The target is a bacterial adaptor protein ClpS core domain-containing protein.

Target sequence: MSAPGVLDRPDLDDGKTGRGDHVVVVYDNDANTVDEVMDILILATECSVEEAEMETWEVDNLGKSVVHQADQERCEEVAEIIRTIGIKVEVRQE

Starting antibody Fv, numbered sequentially along each chain: VH: QVQLVQSGAEVKKPGASVKVSCKASGYTFTTRSMNWVRQATGQGLEWMGWMLIRFNRAGYAQKFQGRVTMTRNTSISTAYMELSSLRSEDTAVYYCARLNYDEETYMPVGMDVWGQGTTVTVSS VL: QSVLTQPPSVSAAPGQKVTISCSGSSSNIGSDIRYWYQQLPGTAPKLLIYSSTSRPSGIPDRFSGSKSGTSATLGITGLQTGDEADYYCGTFVLSGGLDGVFGGGTKLTVL

All structures and outcomes here are computed predictions, and none has been tested experimentally.

## Variant 1

Problem: What do heavy A58V in CDR-H2 and light L98F in CDR-L3 do together?

Solution: Predicted binding is reduced, so the parent sequence, the best design so far, stays. Heavy A58 grazes target L7, while light L98 rests against target I40 and T84. The variant cannot be placed reliably on the target. Crowding is plausible, but either substitution could be responsible.

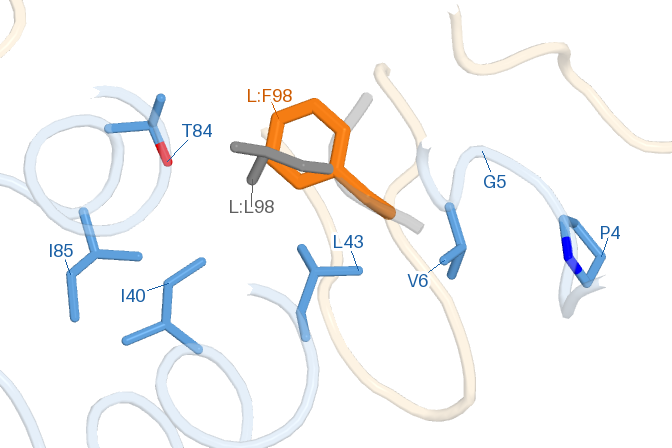
Light L98F near target I40, L43 and T84, with the old side chain gray, the new one orange and target residues blue. The close-ups each come from a single predicted structure, whose polar contacts are dashed; the description keeps to bonds found in a majority of the models.

## Variant 2

Problem: Does light G97S in CDR-L3 matter?

Solution: Predicted binding is essentially unchanged, and glycine stays. It has no stable target contact, and the variant's placement is too uncertain to show what serine does.

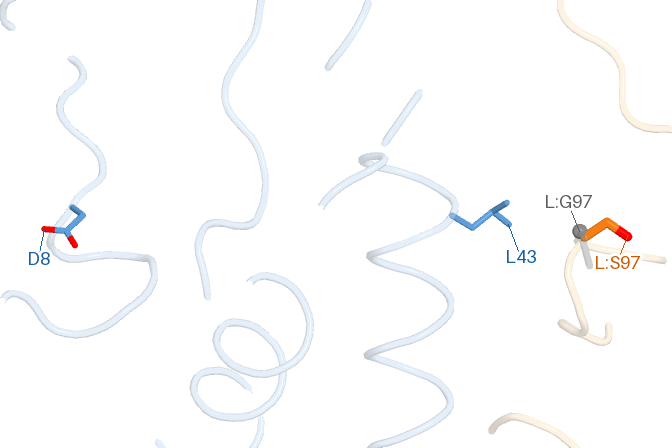
Light G97S with target D8 and L43.

## Variant 3

Problem: How does heavy T105D/M107L in CDR-H3 fare?

Solution: Computed binding goes up, and both substitutions enter the parent sequence. Heavy T105 has no consistent partner, whereas aspartate brushes the oppositely charged target K88. Heavy M107 lies against target G86, and leucine meets target I87 and K88 instead. The antibody shifts, losing the light G30 backbone hydrogen bond to target E36 and the light S31 contact with target I85. A better fit to the target loop may outweigh those losses, though neither substitution is tested alone.

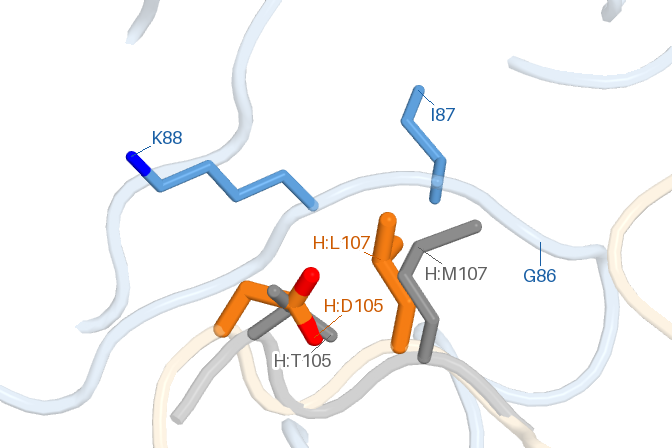
Heavy T105D/M107L beside target G86, I87 and K88.

## Variant 4

Problem: What follows from light S31R in CDR-L1?

Solution: It is predicted to impair binding and is dropped. In the current parent sequence, serine hydrogen-bonds to target E36. Arginine instead bonds to the backbone of target A31 and leans on target T33. Light D32 also loses target A31 and comes close to target E36, so repulsion between these acids may contribute.

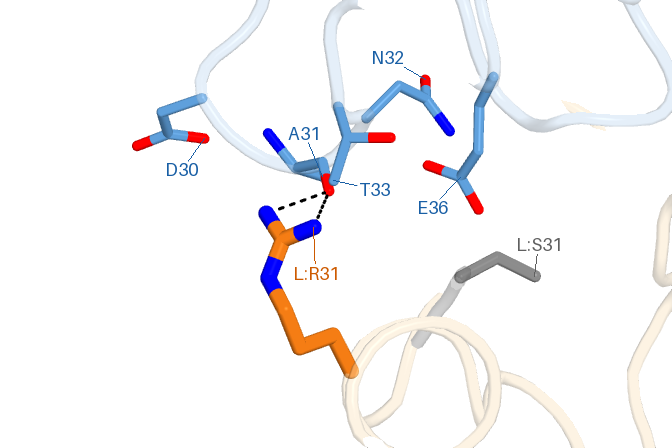
Light S31R near target A31, T33 and E36, with the old binder overlaid on the new pose.

## Variant 5

Problem: What happens with light L94W in CDR-L3?

Solution: Computed binding goes down sharply, and leucine stays. It sits against E36, D39 and I40 on a target helix. With tryptophan, no dependable binding arrangement emerges, which suggests that the double ring is too large here.

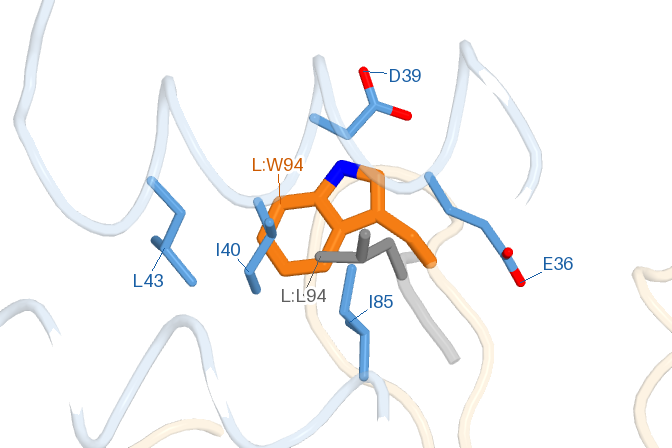
Light L94W beside target E36, D39 and I40.

## Variant 6

Problem: What is the effect of heavy S33K in CDR-H1?

Solution: Predicted binding is reduced, so lysine is not kept. Serine only skims target E80, while lysine hydrogen-bonds to target T84. Heavy L107 and P108 gain contacts with target G86 and T84 respectively, and light D32 loses target A31. These contacts do not explain the decline, though partly burying a charge could be costly.

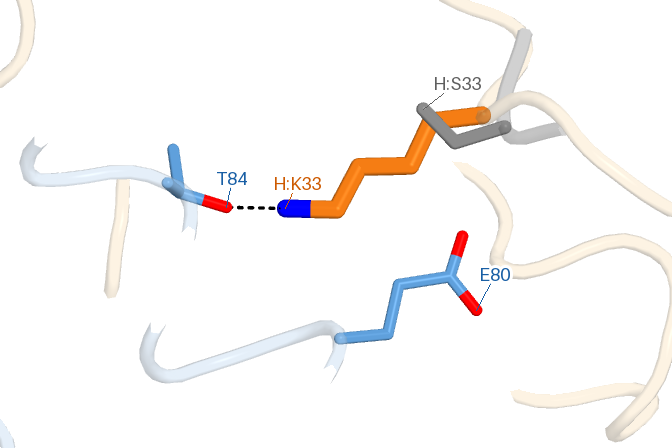
Heavy S33K with target E80 and T84.

## Variant 7

Problem: How do heavy Y101L in CDR-H3 and light D32L in CDR-L1 fare?

Solution: Predicted binding is about the same, and neither is retained. Heavy L101 lies against target R83 as tyrosine does, so that contact seems not to require a ring. Light position 32 exchanges target A31 for E36.

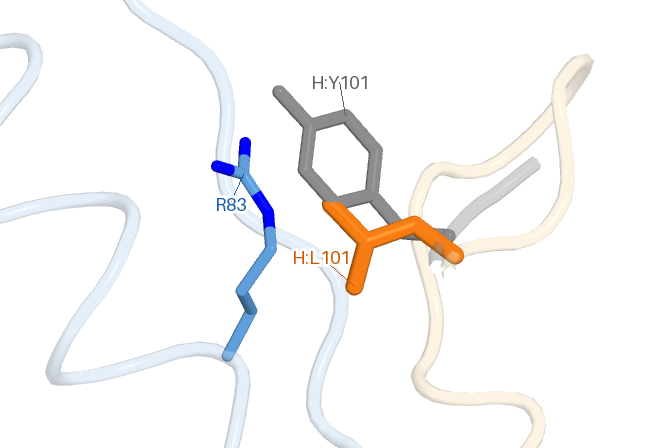
Heavy Y101L beside target R83.

## Variant 8

Problem: What does light F92W in CDR-L3 do?

Solution: It is predicted to improve binding and joins the parent sequence. Both aromatic side chains rest on target T84. The new contacts appear elsewhere: heavy R54 against target E76, heavy L107 against target G86, and heavy P108 against target T84. The larger ring may help seat the heavy loops more closely.

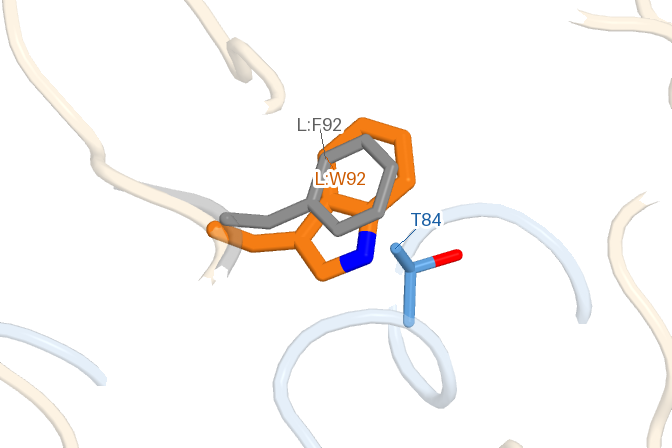
Light F92W at target T84, with the old binder overlaid on the new pose.

## Variant 9

Problem: What comes of heavy F55Y in CDR-H2 with light D99H in CDR-L3?

Solution: Predicted binding is greatly reduced, and both are discarded. Heavy F55 lies along target E73, E76, E77 and E80. Tyrosine keeps target E73 and E77, hydrogen-bonding to the latter's backbone, but loses the others. Packing of heavy R54 against target E76 and heavy P108 against target T84 also disappears, although light L98 gains target L43. The hydroxyl may displace the ring. Light position 99 has no stable contact either way, but could act indirectly.

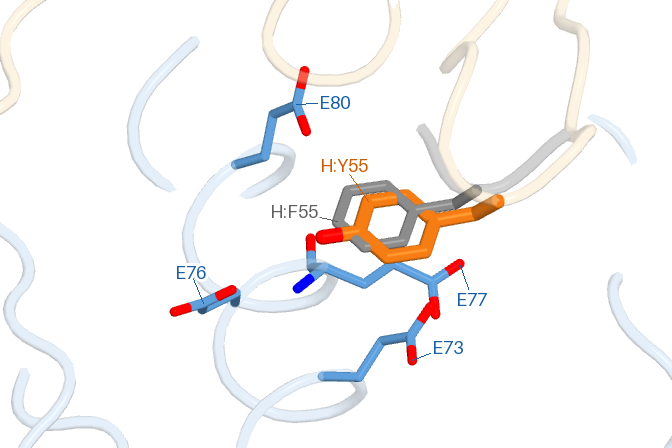
Heavy F55Y along target E73, E76, E77 and E80.

## Variant 10

Problem: What about heavy F55I in CDR-H2 with light S31G in CDR-L1?

Solution: Computed binding goes down steeply, so the parent sequence stands. The variant removes both the heavy F55 ring covering the target's glutamates and the light S31 hydroxyl bonded to target E36. Its placement is unreliable, and the two losses cannot be separated.

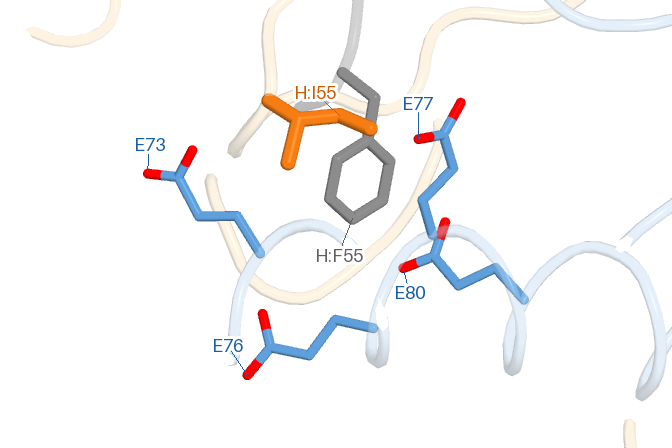
Heavy F55I with target E73, E76, E77 and E80.

## Variant 11

Problem: How do heavy N56S in CDR-H2 and light L98P in CDR-L3 affect the design?

Solution: They are predicted to impair binding severely and are dropped. Heavy position 56 has no lasting contact before or after. Light L98 meets target I40 and T84, whereas proline meets target L43, I81 and T84 in a shifted complex. Heavy R54 trades packing for a salt bridge with target E76, and light W92 gains target I85. However, heavy F55 loses target E80, and heavy Y101 loses its hydrogen bond to target T84. Proline's constrained backbone may reshape the loop, though its effect is not isolated.

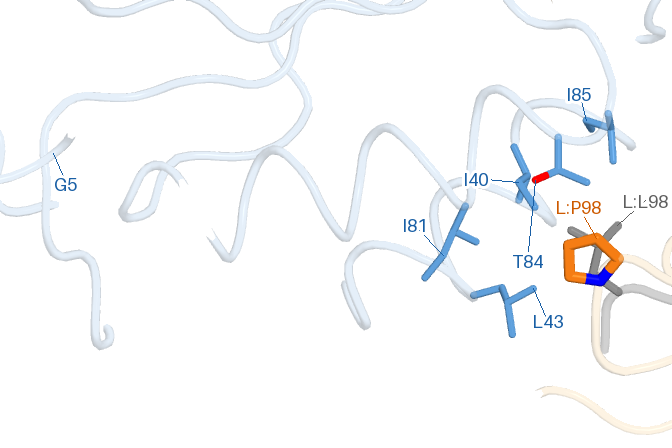
Light L98P among target I40, L43, I81 and T84.

## Variant 12

Problem: What does light D32M/L94V, spanning CDR-L1 and CDR-L3, change?

Solution: Predicted binding is improved, and both substitutions carry forward. Light D32 only grazes target A31, while methionine lies against target E36. Light V94 keeps leucine's contacts with target D39 and I40 but exchanges E36 for L43. As the antibody shifts, light R34 gains a salt bridge with target E36 and a hydrogen bond to the backbone of target A31. Removing a negative charge and shortening a side chain may together suit this acidic helix.

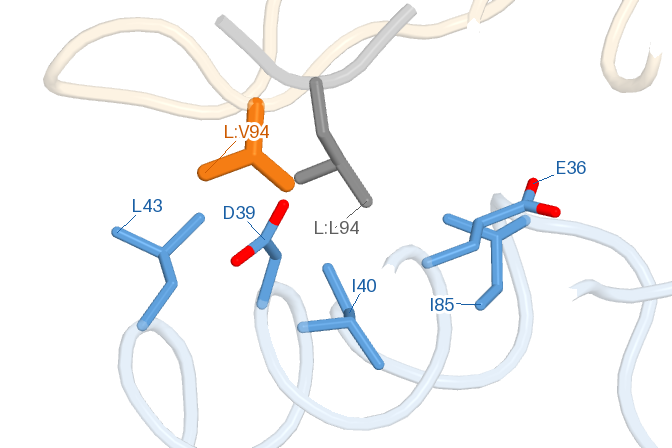
Light L94V beside target E36, D39, I40 and L43.

## Variant 13

Problem: Where does heavy R57T/A58T in CDR-H2 lead?

Solution: Computed binding stays roughly level, and the parent sequence is kept. Heavy R57 forms a salt bridge with target E77 but sits near the positive target R74. Threonine there hydrogen-bonds to target E77 and touches target L7 and R9. Heavy position 58, without a stable partner in the parent sequence, gains a backbone-to-backbone hydrogen bond with target D8. Lost packing of heavy R54 against target E76 and heavy F55 against target E80 may offset these gains.

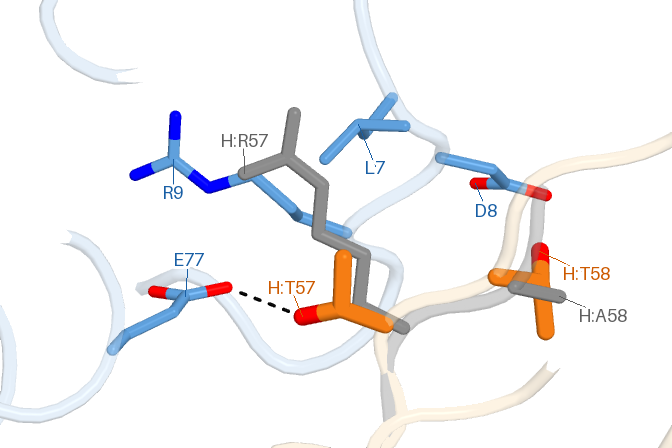
Heavy R57T/A58T near target L7, D8, R9 and E77, with the old binder overlaid on the new pose.

## Variant 14

Problem: What results from heavy N56G/Y106G, in CDR-H2 and CDR-H3?

Solution: Predicted binding is largely unchanged, and neither glycine is adopted. Heavy position 56 still has no regular partner. Heavy Y106 rests against target R83, which glycine hardly reaches, and heavy R54 and F55 lose their packing against target E76 and E80 respectively. The contacts do not explain why these losses cost so little.

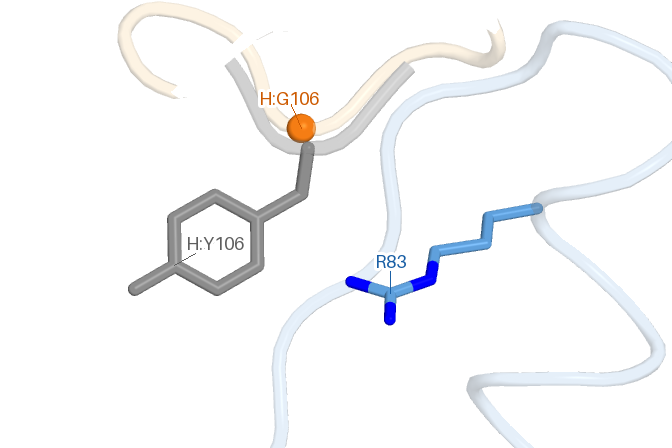
Heavy Y106G beside target R83.

## Variant 15

Problem: How does heavy R57T in CDR-H2 fare with light I29V in CDR-L1?

Solution: Computed binding holds about steady, leaving the parent sequence in place. Heavy T57 again replaces the salt bridge to target E77 with a hydrogen bond and touches target L7 and R9. Heavy N56 gains a hydrogen bond to target D11, and the heavy A58 backbone bonds to that of target D8. Light position 29 has no stable contact in either form, but light R34 loses target A31 and E36, and light V94 loses target L43. The heavy chain's gains may cancel the light chain's losses.

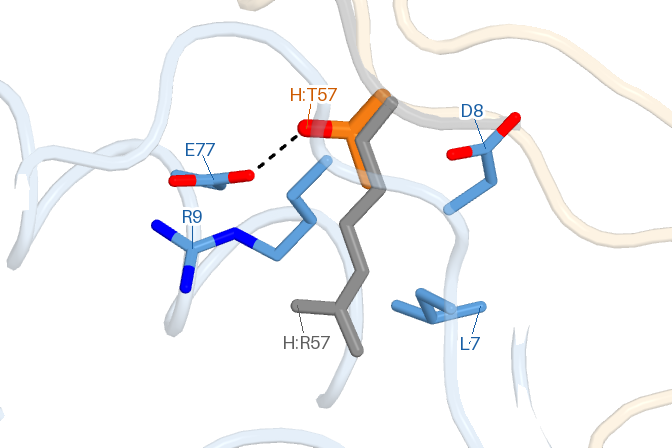
Heavy R57T near target L7, D8, R9 and E77, with the old binder overlaid on the new pose.

## What the predictions favor

The best design carries heavy T105D/M107L and light D32M/F92W/L94V. Its predicted binding is greatly improved over the start, and its interface is modelled with confidence.

Final sequence: VH: QVQLVQSGAEVKKPGASVKVSCKASGYTFTTRSMNWVRQATGQGLEWMGWMLIRFNRAGYAQKFQGRVTMTRNTSISTAYMELSSLRSEDTAVYYCARLNYDEEDYLPVGMDVWGQGTTVTVSS VL: QSVLTQPPSVSAAPGQKVTISCSGSSSNIGSMIRYWYQQLPGTAPKLLIYSSTSRPSGIPDRFSGSKSGTSATLGITGLQTGDEADYYCGTWVVSGGLDGVFGGGTKLTVL

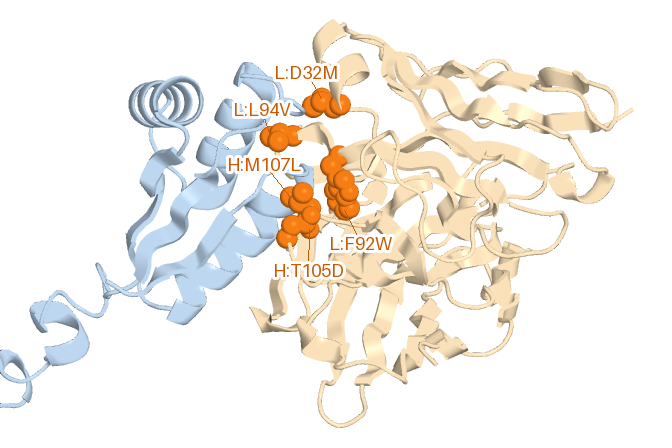
The whole final complex, with the target pale blue, the binder pale orange and side chains that differ from the start as orange spheres.

Along the target helix from E73 to I85, the predictions favor phenylalanine at heavy 55, flanked by nonpolar heavy L52 and salt bridges from heavy R54 and R57, although threonine appears tolerated at heavy 57. Target T84 is surrounded by heavy W50, Y101 and P108 and light W92 and L98. Tryptophan at light 92 is the only predicted gain traced to a single substitution.

At the target loop from G86 to K88, the favored pair is acidic heavy D105 with nonpolar heavy L107. On the target helix from E36 to L43, it is uncharged light M32 with compact light V94, while light R34 supplies the opposite charge to target E36.

The predictions disfavor long positive side chains at light 31 and heavy 33, and tryptophan at light 94. Replacing heavy F55 or light L98 also looks risky, though that evidence comes only from paired substitutions. Overall, they favor a close, largely nonpolar fit edged by complementary charges, and an added hydrogen bond does not by itself ensure better predicted binding.